Client: The target is FAD assembly factor SdhE from Piscirickettsiaceae: MTKMQDSETQQAWLNRTLFQCKRGNLETELLLVAYAPKLLTASKQQQTLFLKLLNESDQDLFYWLLPNSLAQRPSCSWIPEEYQTLIMDIRDNYLISTR

The starting nanobody is: EVQLLESGGGEVQPGGSLRLSCAASGFTLSESVMSWYRQAPGKQREWVSTIFFSGITEYAESVKGRFTISRDNAKNTLYLQMSSLRAEDTAVYYCAAVRLAELLRGPPFEDAVEYWGQGTLVTVKP

This is the structural model for those sequences.
């Protein structure tokens, strides 16, 4: 495989992935859309994990990305282990990018 | 109920070191963006350092290379290791917990702080 594999293929992948980030909840969409470009330099494993996350329900994504209060224990919104690092990275990417 | 309790302040000579602690109760510390702020007498509160969800850290330019923010999830405690202290570091130091949902509404980080500690005084003697 070449170093760049195919930059047009990467752009097509990003455009398709950005469409899949669209949500009815604006805050969830903002976090996901801000993160997707970082995946152009990520491993295929990380790209696949992100796409798997995008197929989860909007309700689960909302509770995982945006806990309602620091004082609450969101037992119904426990983040599956496979997503825990990714969710933290998505949150941090938004916070760091918008500073 | 959420509480943040700072400790470890005191008097120190220039060039000395202190470690501040902030014990959190009522929430899991690693599920919040945690920051240190400081306020010298007669001055506005200023940002010192932040540790983010994944453990990425950022520092104000005035303390970079001298201060280290960290956390211990088992003790639910935030730390600020201060070294090479200078007279201008004299201040009351506050830990702060910031809620992500508030940040998405667009305010500066300080305006999105949900909980403040009571503060601990650090005095660097001239």
């Amino acid at each position: 495989m070449t170093k760049m594999q195919d930059s047009e293929t990467q752009q097509a992948w990003l455009n398709r992935t950005l469409f899949q980030c669209k949500r009815g909840n604006l805050e969830t969409e903002l976090l996901l859309v801000a993160y997707a470009p970082k995946l152009l330099t990520a491993s295929k494993q990380q790209q696949t994990l992100f796409l798997k996350l995008l197929n989860e329900s909007d309700q689960d994504l909302f509770y995982w990305l945006l806990p309602n209060s620091l004082a609450q224990r969101p037992s119904c919104s426990w983040i599956p282990e496979e997503y825990q690092t990714l969710i933290m990275d998505i949150r941090d990417n938004y916070l760091i990018s918008t500073r | 109920e959420v509480q943040l309790l700072e400790s470890g302040g005191g008097e120190v000579q220039p060039g000395g070191s202190l470690r501040l602690s902030c014990a959190a109760s009522g929430f899991t510390l690693s599920e919040s963006v945690m920051s240190w702020y400081r306020q010298a007498p007669g001055k506005q509160r200023e940002w010192v350092s932040t540790i983010f969800f994944s453990g990425i850290t950022e520092y104000a330019e005035s303390v970079k290379g001298r201060f280290t923010i960290s956390r211990d999830n088992a003790k639910n405690t935030l730390y600020l290791q201060m070294s090479s202290l200078r007279a201008e570091d004299t201040a009351v130091y506050y830990c702060a917990a910031v809620r992500l949902a508030e940040l998405l509404r667009g305010p500066p980080f300080e305006d999105a702080v949900e909980y403040w500690g009571q503060g601990t005084l650090v005095t660097v003697k001239p």

Consultant: Every structure and binding effect discussed here is computed, not measured.

Client: Numbering each chain sequentially, what does Ser54Thr in the binder's CDR2 do?

Consultant: The modelled interface deteriorates sharply. Ser54 rests against target Met88 and hydrogen-bonds to target Asp92 through both backbone and side chain, whereas the variant has no reliable predicted pose. Threonine keeps the hydroxyl, so its extra methyl may crowd the site or misalign the bonding. The starting design remains the running best.

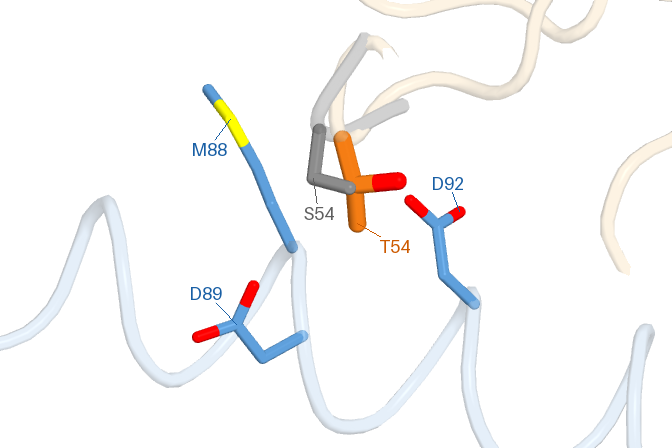
Ser54Thr is laid onto the earlier pose, with the old side chain gray, the new one orange, and target Met88, Asp89 and Asp92 blue. Each close-up shows one of several predicted models, with close polar atoms joined by dashes; some don't hold up in repeat predictions, and the text doesn't count them.

Client: What about Gly55Tyr, next along the loop?

Consultant: There is a large deterioration in the modelled interface. Gly55 only grazes target Asp92, so its contacts don't explain why the variant cannot be placed with confidence. The loop may need a backbone shape that glycine adopts easily.

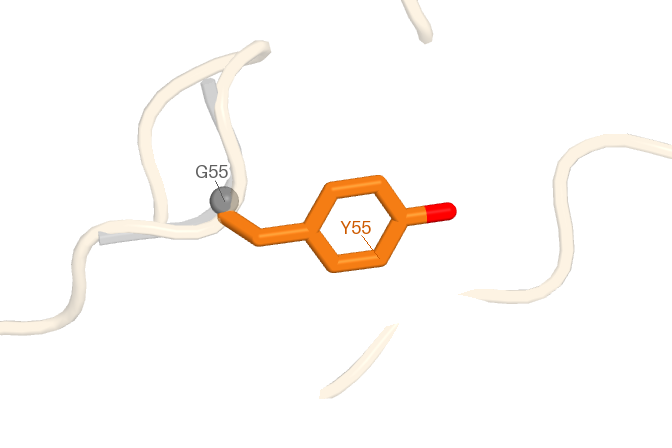
Gly55Tyr is laid onto the earlier pose, with no target residue near enough to draw.

Client: And Phe53His, also in CDR2?

Consultant: The modelled interface deteriorates badly, leaving no dependable pose. Phe53 lies against target Met88, Arg91, Asp92 and Leu95, and its backbone hydrogen-bonds to Asp92. A smaller, more polar ring probably covers the greasy parts of this helical patch less well.

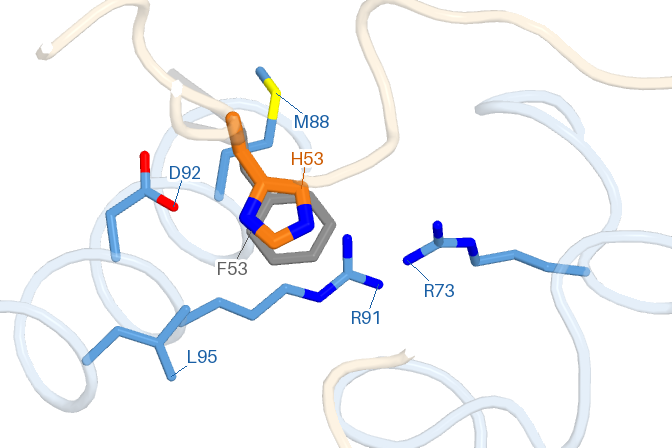
Phe53His is shown with target Arg73, Met88, Arg91, Asp92 and Leu95.

Client: How does Phe53Leu fare with Leu103Phe in CDR3?

Consultant: Together they make the modelled interface deteriorate severely. Both original residues touch target Leu95, and the variant finds no convincing placement. Both replacements are hydrophobic, which suggests that shape also matters, but their effects cannot be separated.

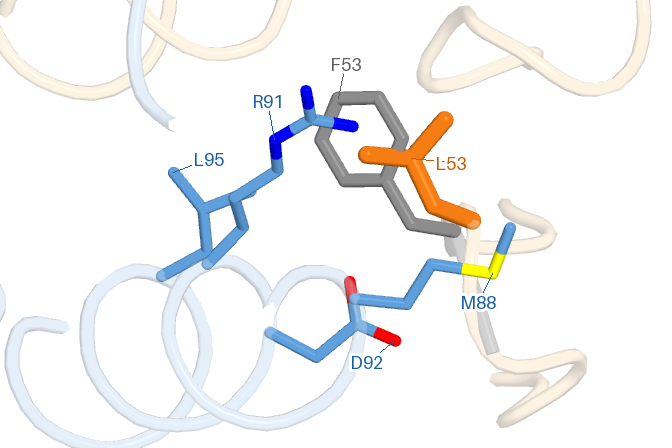
Phe53Leu is laid onto the earlier pose beside target Met88, Arg91, Asp92 and Leu95.

Client: What happens with Val33Met in CDR1?

Consultant: The modelled interface deteriorates greatly. Val33 sits at the fringe of target Leu95, and with methionine the pose becomes uncertain. There may be too little room for a longer side chain.

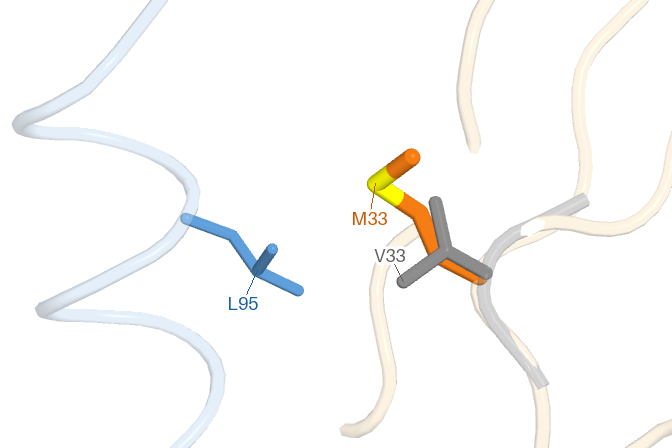
Val33Met is shown with target Leu95.

Client: What about Phe53Leu with Gly106Tyr in CDR3?

Consultant: Again the modelled interface deteriorates steeply, with no trustworthy pose. Gly106 has no consistent target contact to lose. Removing the Phe53 ring from the target helix is a plausible cause, though the tyrosine could contribute.

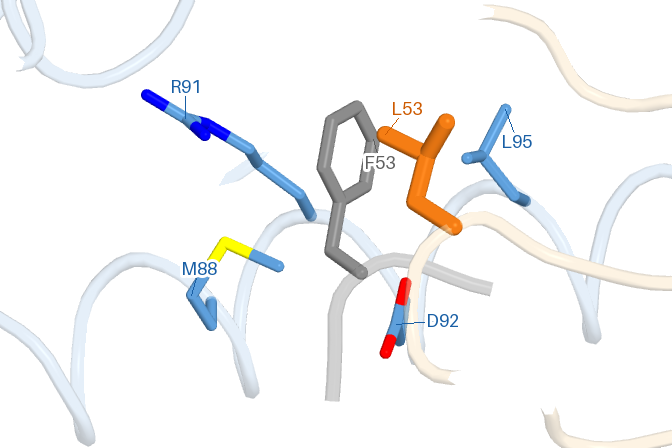
Phe53Leu is shown with target Met88, Arg91, Asp92 and Leu95.

Client: And Phe53Asn alone?

Consultant: The deterioration of the modelled interface is large, and the binder has no settled position. Asparagine could still offer its backbone to target Asp92, but its short polar side chain probably cannot replace the ring against target Met88 and Leu95.

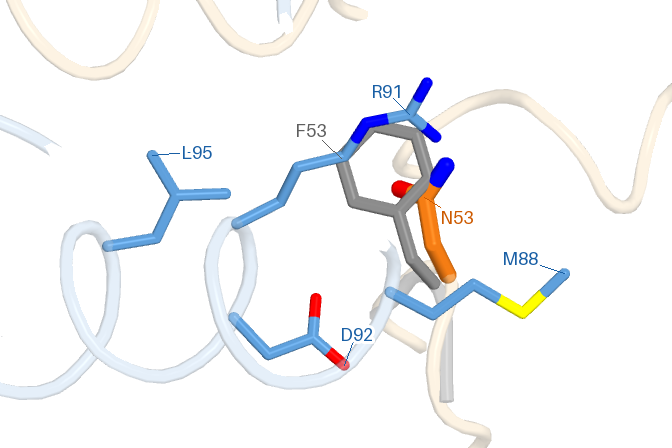
Phe53Asn is laid onto the earlier pose beside target Met88, Arg91, Asp92 and Leu95.

Client: What do Gly55His in CDR2 and Arg99Thr in CDR3 do?

Consultant: The modelled interface deteriorates heavily, and no pose is credible. Binder Arg99 originally hydrogen-bonds to the backbone of target Asn68 and touches target Ser69. Threonine may not reach that loop, but the Gly55Tyr result suggests that replacing the glycine could be enough.

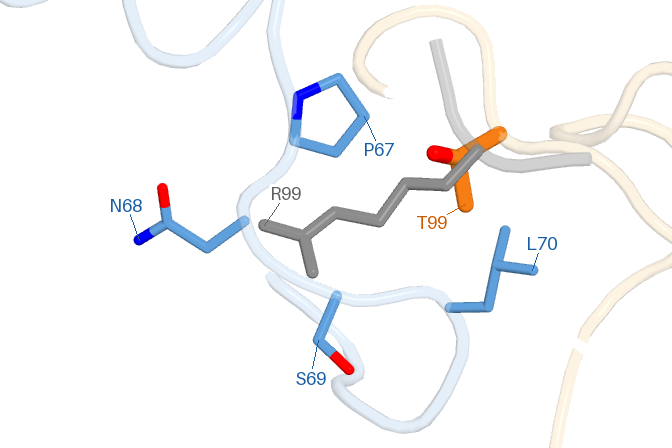
Arg99Thr is laid onto the earlier pose beside target Pro67, Asn68, Ser69 and Leu70.

Client: How about Glu31Lys in CDR1?

Consultant: It makes the modelled interface deteriorate sharply. Glu31 only brushes target Leu70, so direct contacts don't account for the loss of a reliable pose. The charge reversal may be unfavorable here.

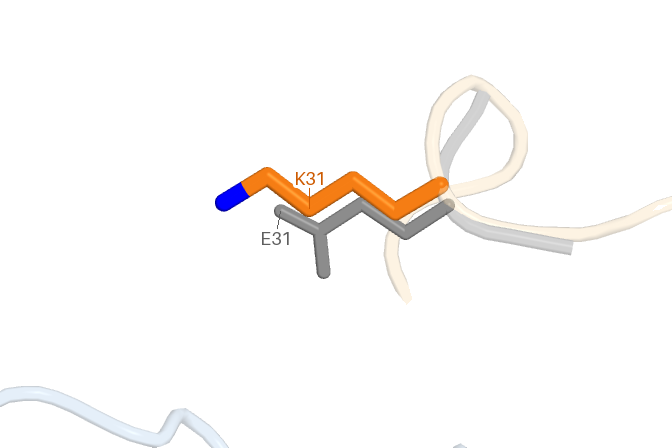
Glu31Lys is laid onto the earlier pose, with no target residue near enough to draw.

Client: What does Val33Ile do?

Consultant: The modelled interface deteriorates. Isoleucine makes fuller contact with target Leu95 than valine does, but binder Phe53 loses that leucine and binder Phe52 loses target Ile96. As with methionine, added bulk may disturb the neighbors, so a local gain can be a net loss.

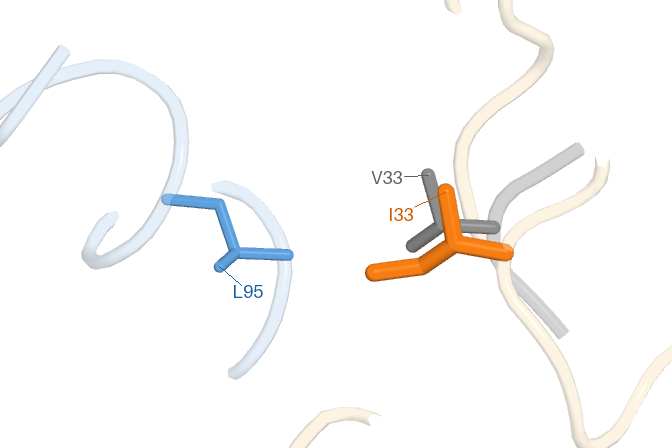
Val33Ile is shown with target Leu95.

Client: And Ser32Gln, beside it in CDR1?

Consultant: Here too the modelled interface deteriorates. Serine sits against target Leu70, which glutamine hardly contacts. Binder Glu31 picks up target Ser75, but binder Arg99 loses its hydrogen bond to the target Asn68 backbone. The longer side chain may shift how this target loop is seated.

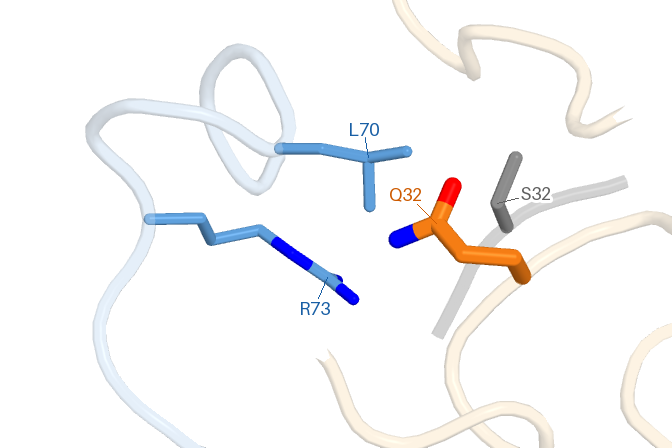
Ser32Gln is shown with target Leu70 and Arg73.

Client: What about Glu58Thr in CDR2?

Consultant: The modelled interface deteriorates severely. Glu58 forms a salt bridge with the target's Arg99, and the variant cannot be positioned reliably. Short, neutral threonine cannot supply that charge pairing, which is the likely cause.

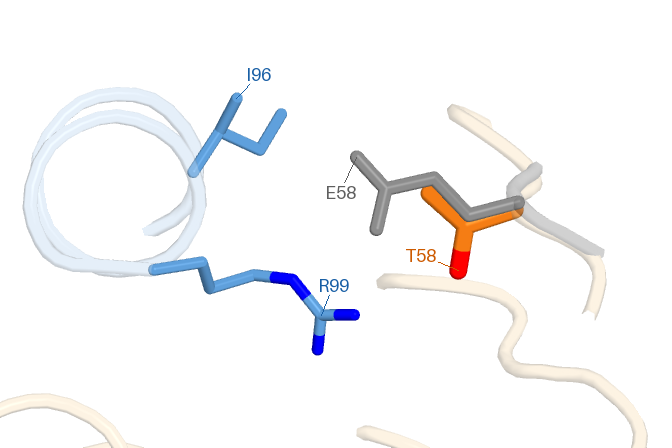
Glu58Thr is laid onto the earlier pose beside target Ile96 and Arg99.

Client: How does Ala97Val in CDR3 fare?

Consultant: A large deterioration of the modelled interface follows, with the pose unresolved. Ala97 makes only glancing contact with target Leu70, which explains little. A branched side chain may not fit at the base of CDR3.

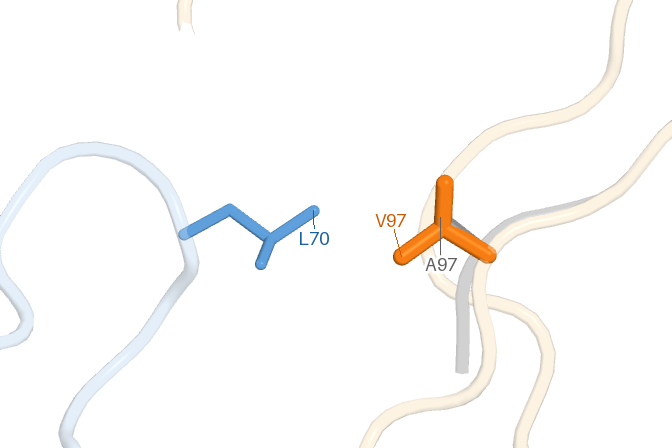
Ala97Val is shown with target Leu70.

Client: And Leu100Asp with Leu104Asn, both in CDR3?

Consultant: The modelled interface deteriorates drastically, leaving no clear pose. Leu100 nestles against target Leu66, Arg91 and Leu95, while Leu104 meets target Glu27, Leu31 and Tyr94. Polar groups would probably shed water on this largely hydrophobic surface for little return, though neither substitution is tested alone.

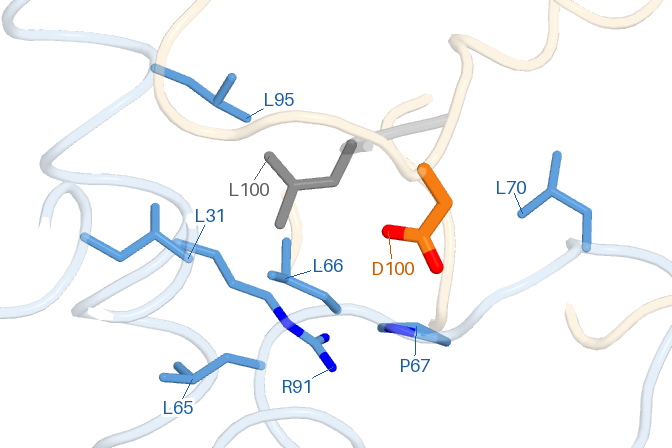
Leu100Asp is laid onto the earlier pose beside target Leu31, Leu65, Leu66, Pro67, Leu70, Arg91 and Leu95.

Client: What does Phe109Trp in CDR3 do?

Consultant: The modelled interface improves, and this variant replaces the starting design as the running best. Phenylalanine touches target Arg99, while tryptophan also reaches target Leu95, probably thanks to its broader ring system. Elsewhere, binder Arg99 gains packing against target Asn68, while binder Leu104 and Glu114 lose target Leu31 and Leu70, respectively.

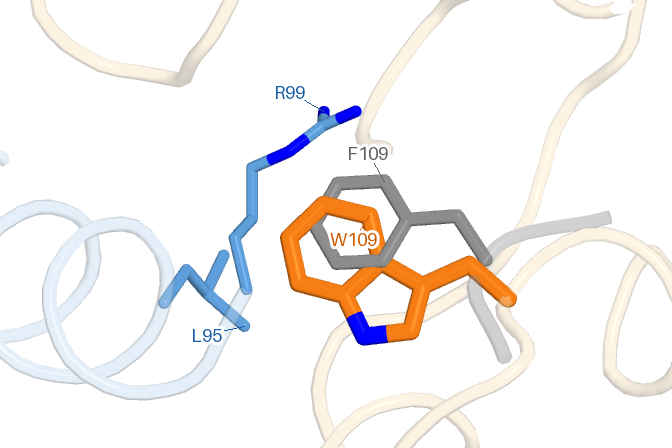
Phe109Trp is shown with target Leu95 and Arg99.

Client: On that background, what about Phe27Tyr in CDR1 with Arg99Asp in CDR3?

Consultant: The pair improves the modelled interface, and both join the running best. Phe27 only skims target Leu70 in this background, whereas Tyr27 lies against target Ser69 and Leu70. Binder position 99 trades packing against target Asn68 for hydrogen bonds to the backbone and side chain of target Ser69, a role that suits a short carboxylate.

The backbones of binder Thr28 and Glu31 also bond to Ser69, and Glu31 meets target Pro67, although binder Phe53 loses its packing against target Asp92. The target loop seems better held, but neither substitution can take the credit alone.

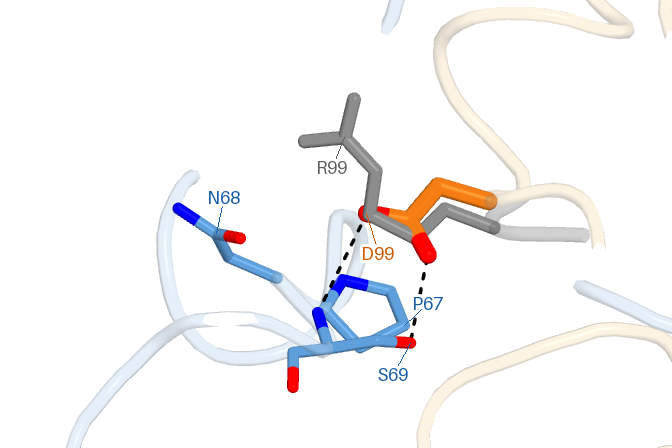
Arg99Asp is shown with target Pro67, Asn68 and Ser69.

Client: What happens with Trp109Phe in this setting?

Consultant: The modelled interface deteriorates, so Trp109 stays. Tryptophan spans target Leu95 and Arg99, while phenylalanine now keeps no stable target contact. Hydrogen bonds also shift: binder Tyr27 and Thr28 gain bonds to target Ser69 and Ala71, respectively, while binder Glu31 and Asp99 lose some bonding to Ser69. The larger ring is thus favored in both backgrounds.

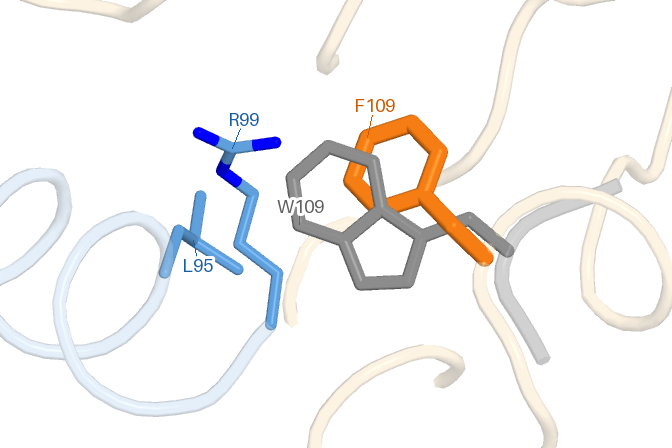
Trp109Phe is shown with target Leu95 and Arg99.

Client: And Glu31Asp in CDR1 with Gly106Lys in CDR3?

Consultant: The modelled interface improves, and both are carried forward. Asp31 keeps the charge and contacts of Glu31, touching target Pro67, Ser69, Pro74 and Ser75 and hydrogen-bonding to those serines. Lys106 reaches target Thr98, where glycine has no lasting contact. Binder Thr28 gains target Pro74 and binder Phe53 regains packing against target Asp92, while binder Leu100 loses target Pro67. The benefit could come from lysine's reach, aspartate's compact fit, or both.

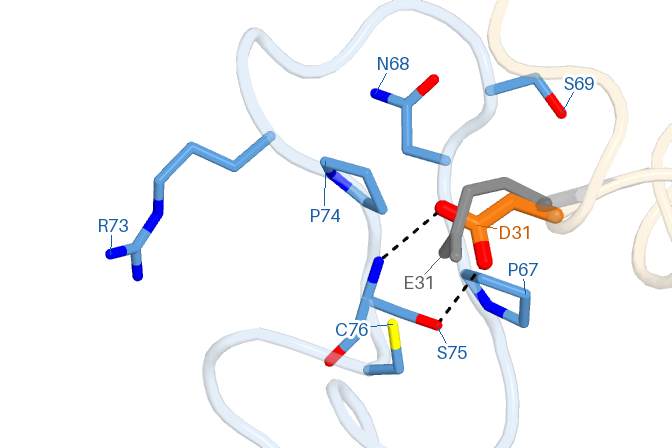
Glu31Asp is shown with target Pro67, Asn68, Ser69, Arg73, Pro74, Ser75 and Cys76.

Client: What about Tyr27Phe with Phe53Leu?

Consultant: The modelled interface deteriorates greatly, with no reliable pose, so the running best stands. Tyr27 contacts target Ser69 and Leu70, while Phe53 links target Pro67 to the helical patch from Met88 to Leu95. The other results at position 53 point toward the lost ring, but removing the tyrosine hydroxyl may also matter.

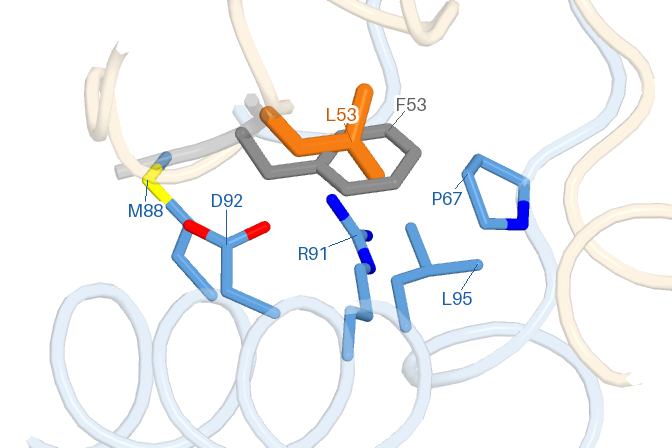
Phe53Leu is laid onto the earlier pose beside target Pro67, Met88, Arg91, Asp92 and Leu95.

Client: Which design comes out best overall?

Consultant: The one carrying Phe27Tyr, Glu31Asp, Arg99Asp, Gly106Lys and Phe109Trp. Its modelled interface is confidently predicted and greatly improved over the start.

Its sequence is: EVQLLESGGGEVQPGGSLRLSCAASGYTLSDSVMSWYRQAPGKQREWVSTIFFSGITEYAESVKGRFTISRDNAKNTLYLQMSSLRAEDTAVYYCAAVDLAELLRKPPWEDAVEYWGQGTLVTVKP

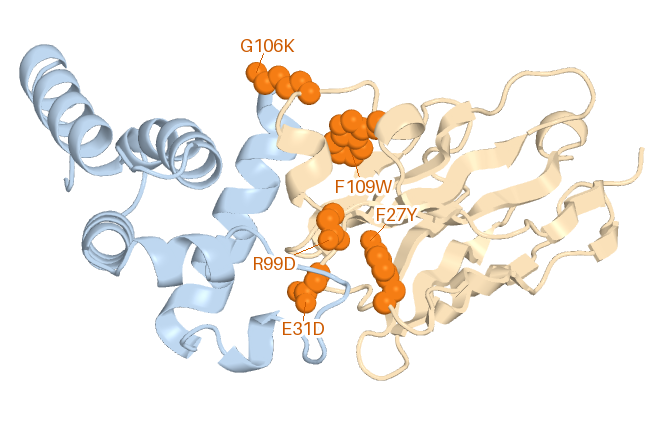
The whole final complex is shown with the target pale blue, the binder pale orange, and side chains that differ from the start as orange spheres.

Client: So what does this target want from a binder?

Consultant: The predictions favor hydrophobic cover around target Leu95, supplied by binder Phe52, Phe53, Leu100, Leu103 and Trp109, with binder Leu104 against target Tyr94. Phenylalanine is preferred at 53 and the larger tryptophan at 109. Polar anchors border this patch: a small serine at binder 54 for target Asp92, and glutamate at binder 58 for target Arg99.

Along the target loop from Pro67 toward Ser75, they favor hydrogen bonding, through binder Asp31, Asp99 and the Thr28 backbone, with Tyr27 packed alongside. Binder Lys106 adds contact at target Thr98. The substitutions at 27, 31, 99 and 106 are supported only as pairs.

On the binder, the predictions argue against extra bulk at 32, 33, 54, 55 and 97, lysine at 31, losing the phenyl ring at 53 or the acid at 58, and making 100 and 104 polar together. Several of these positions scarcely touch the target, so sparse contact does not mean that a residue is free to change.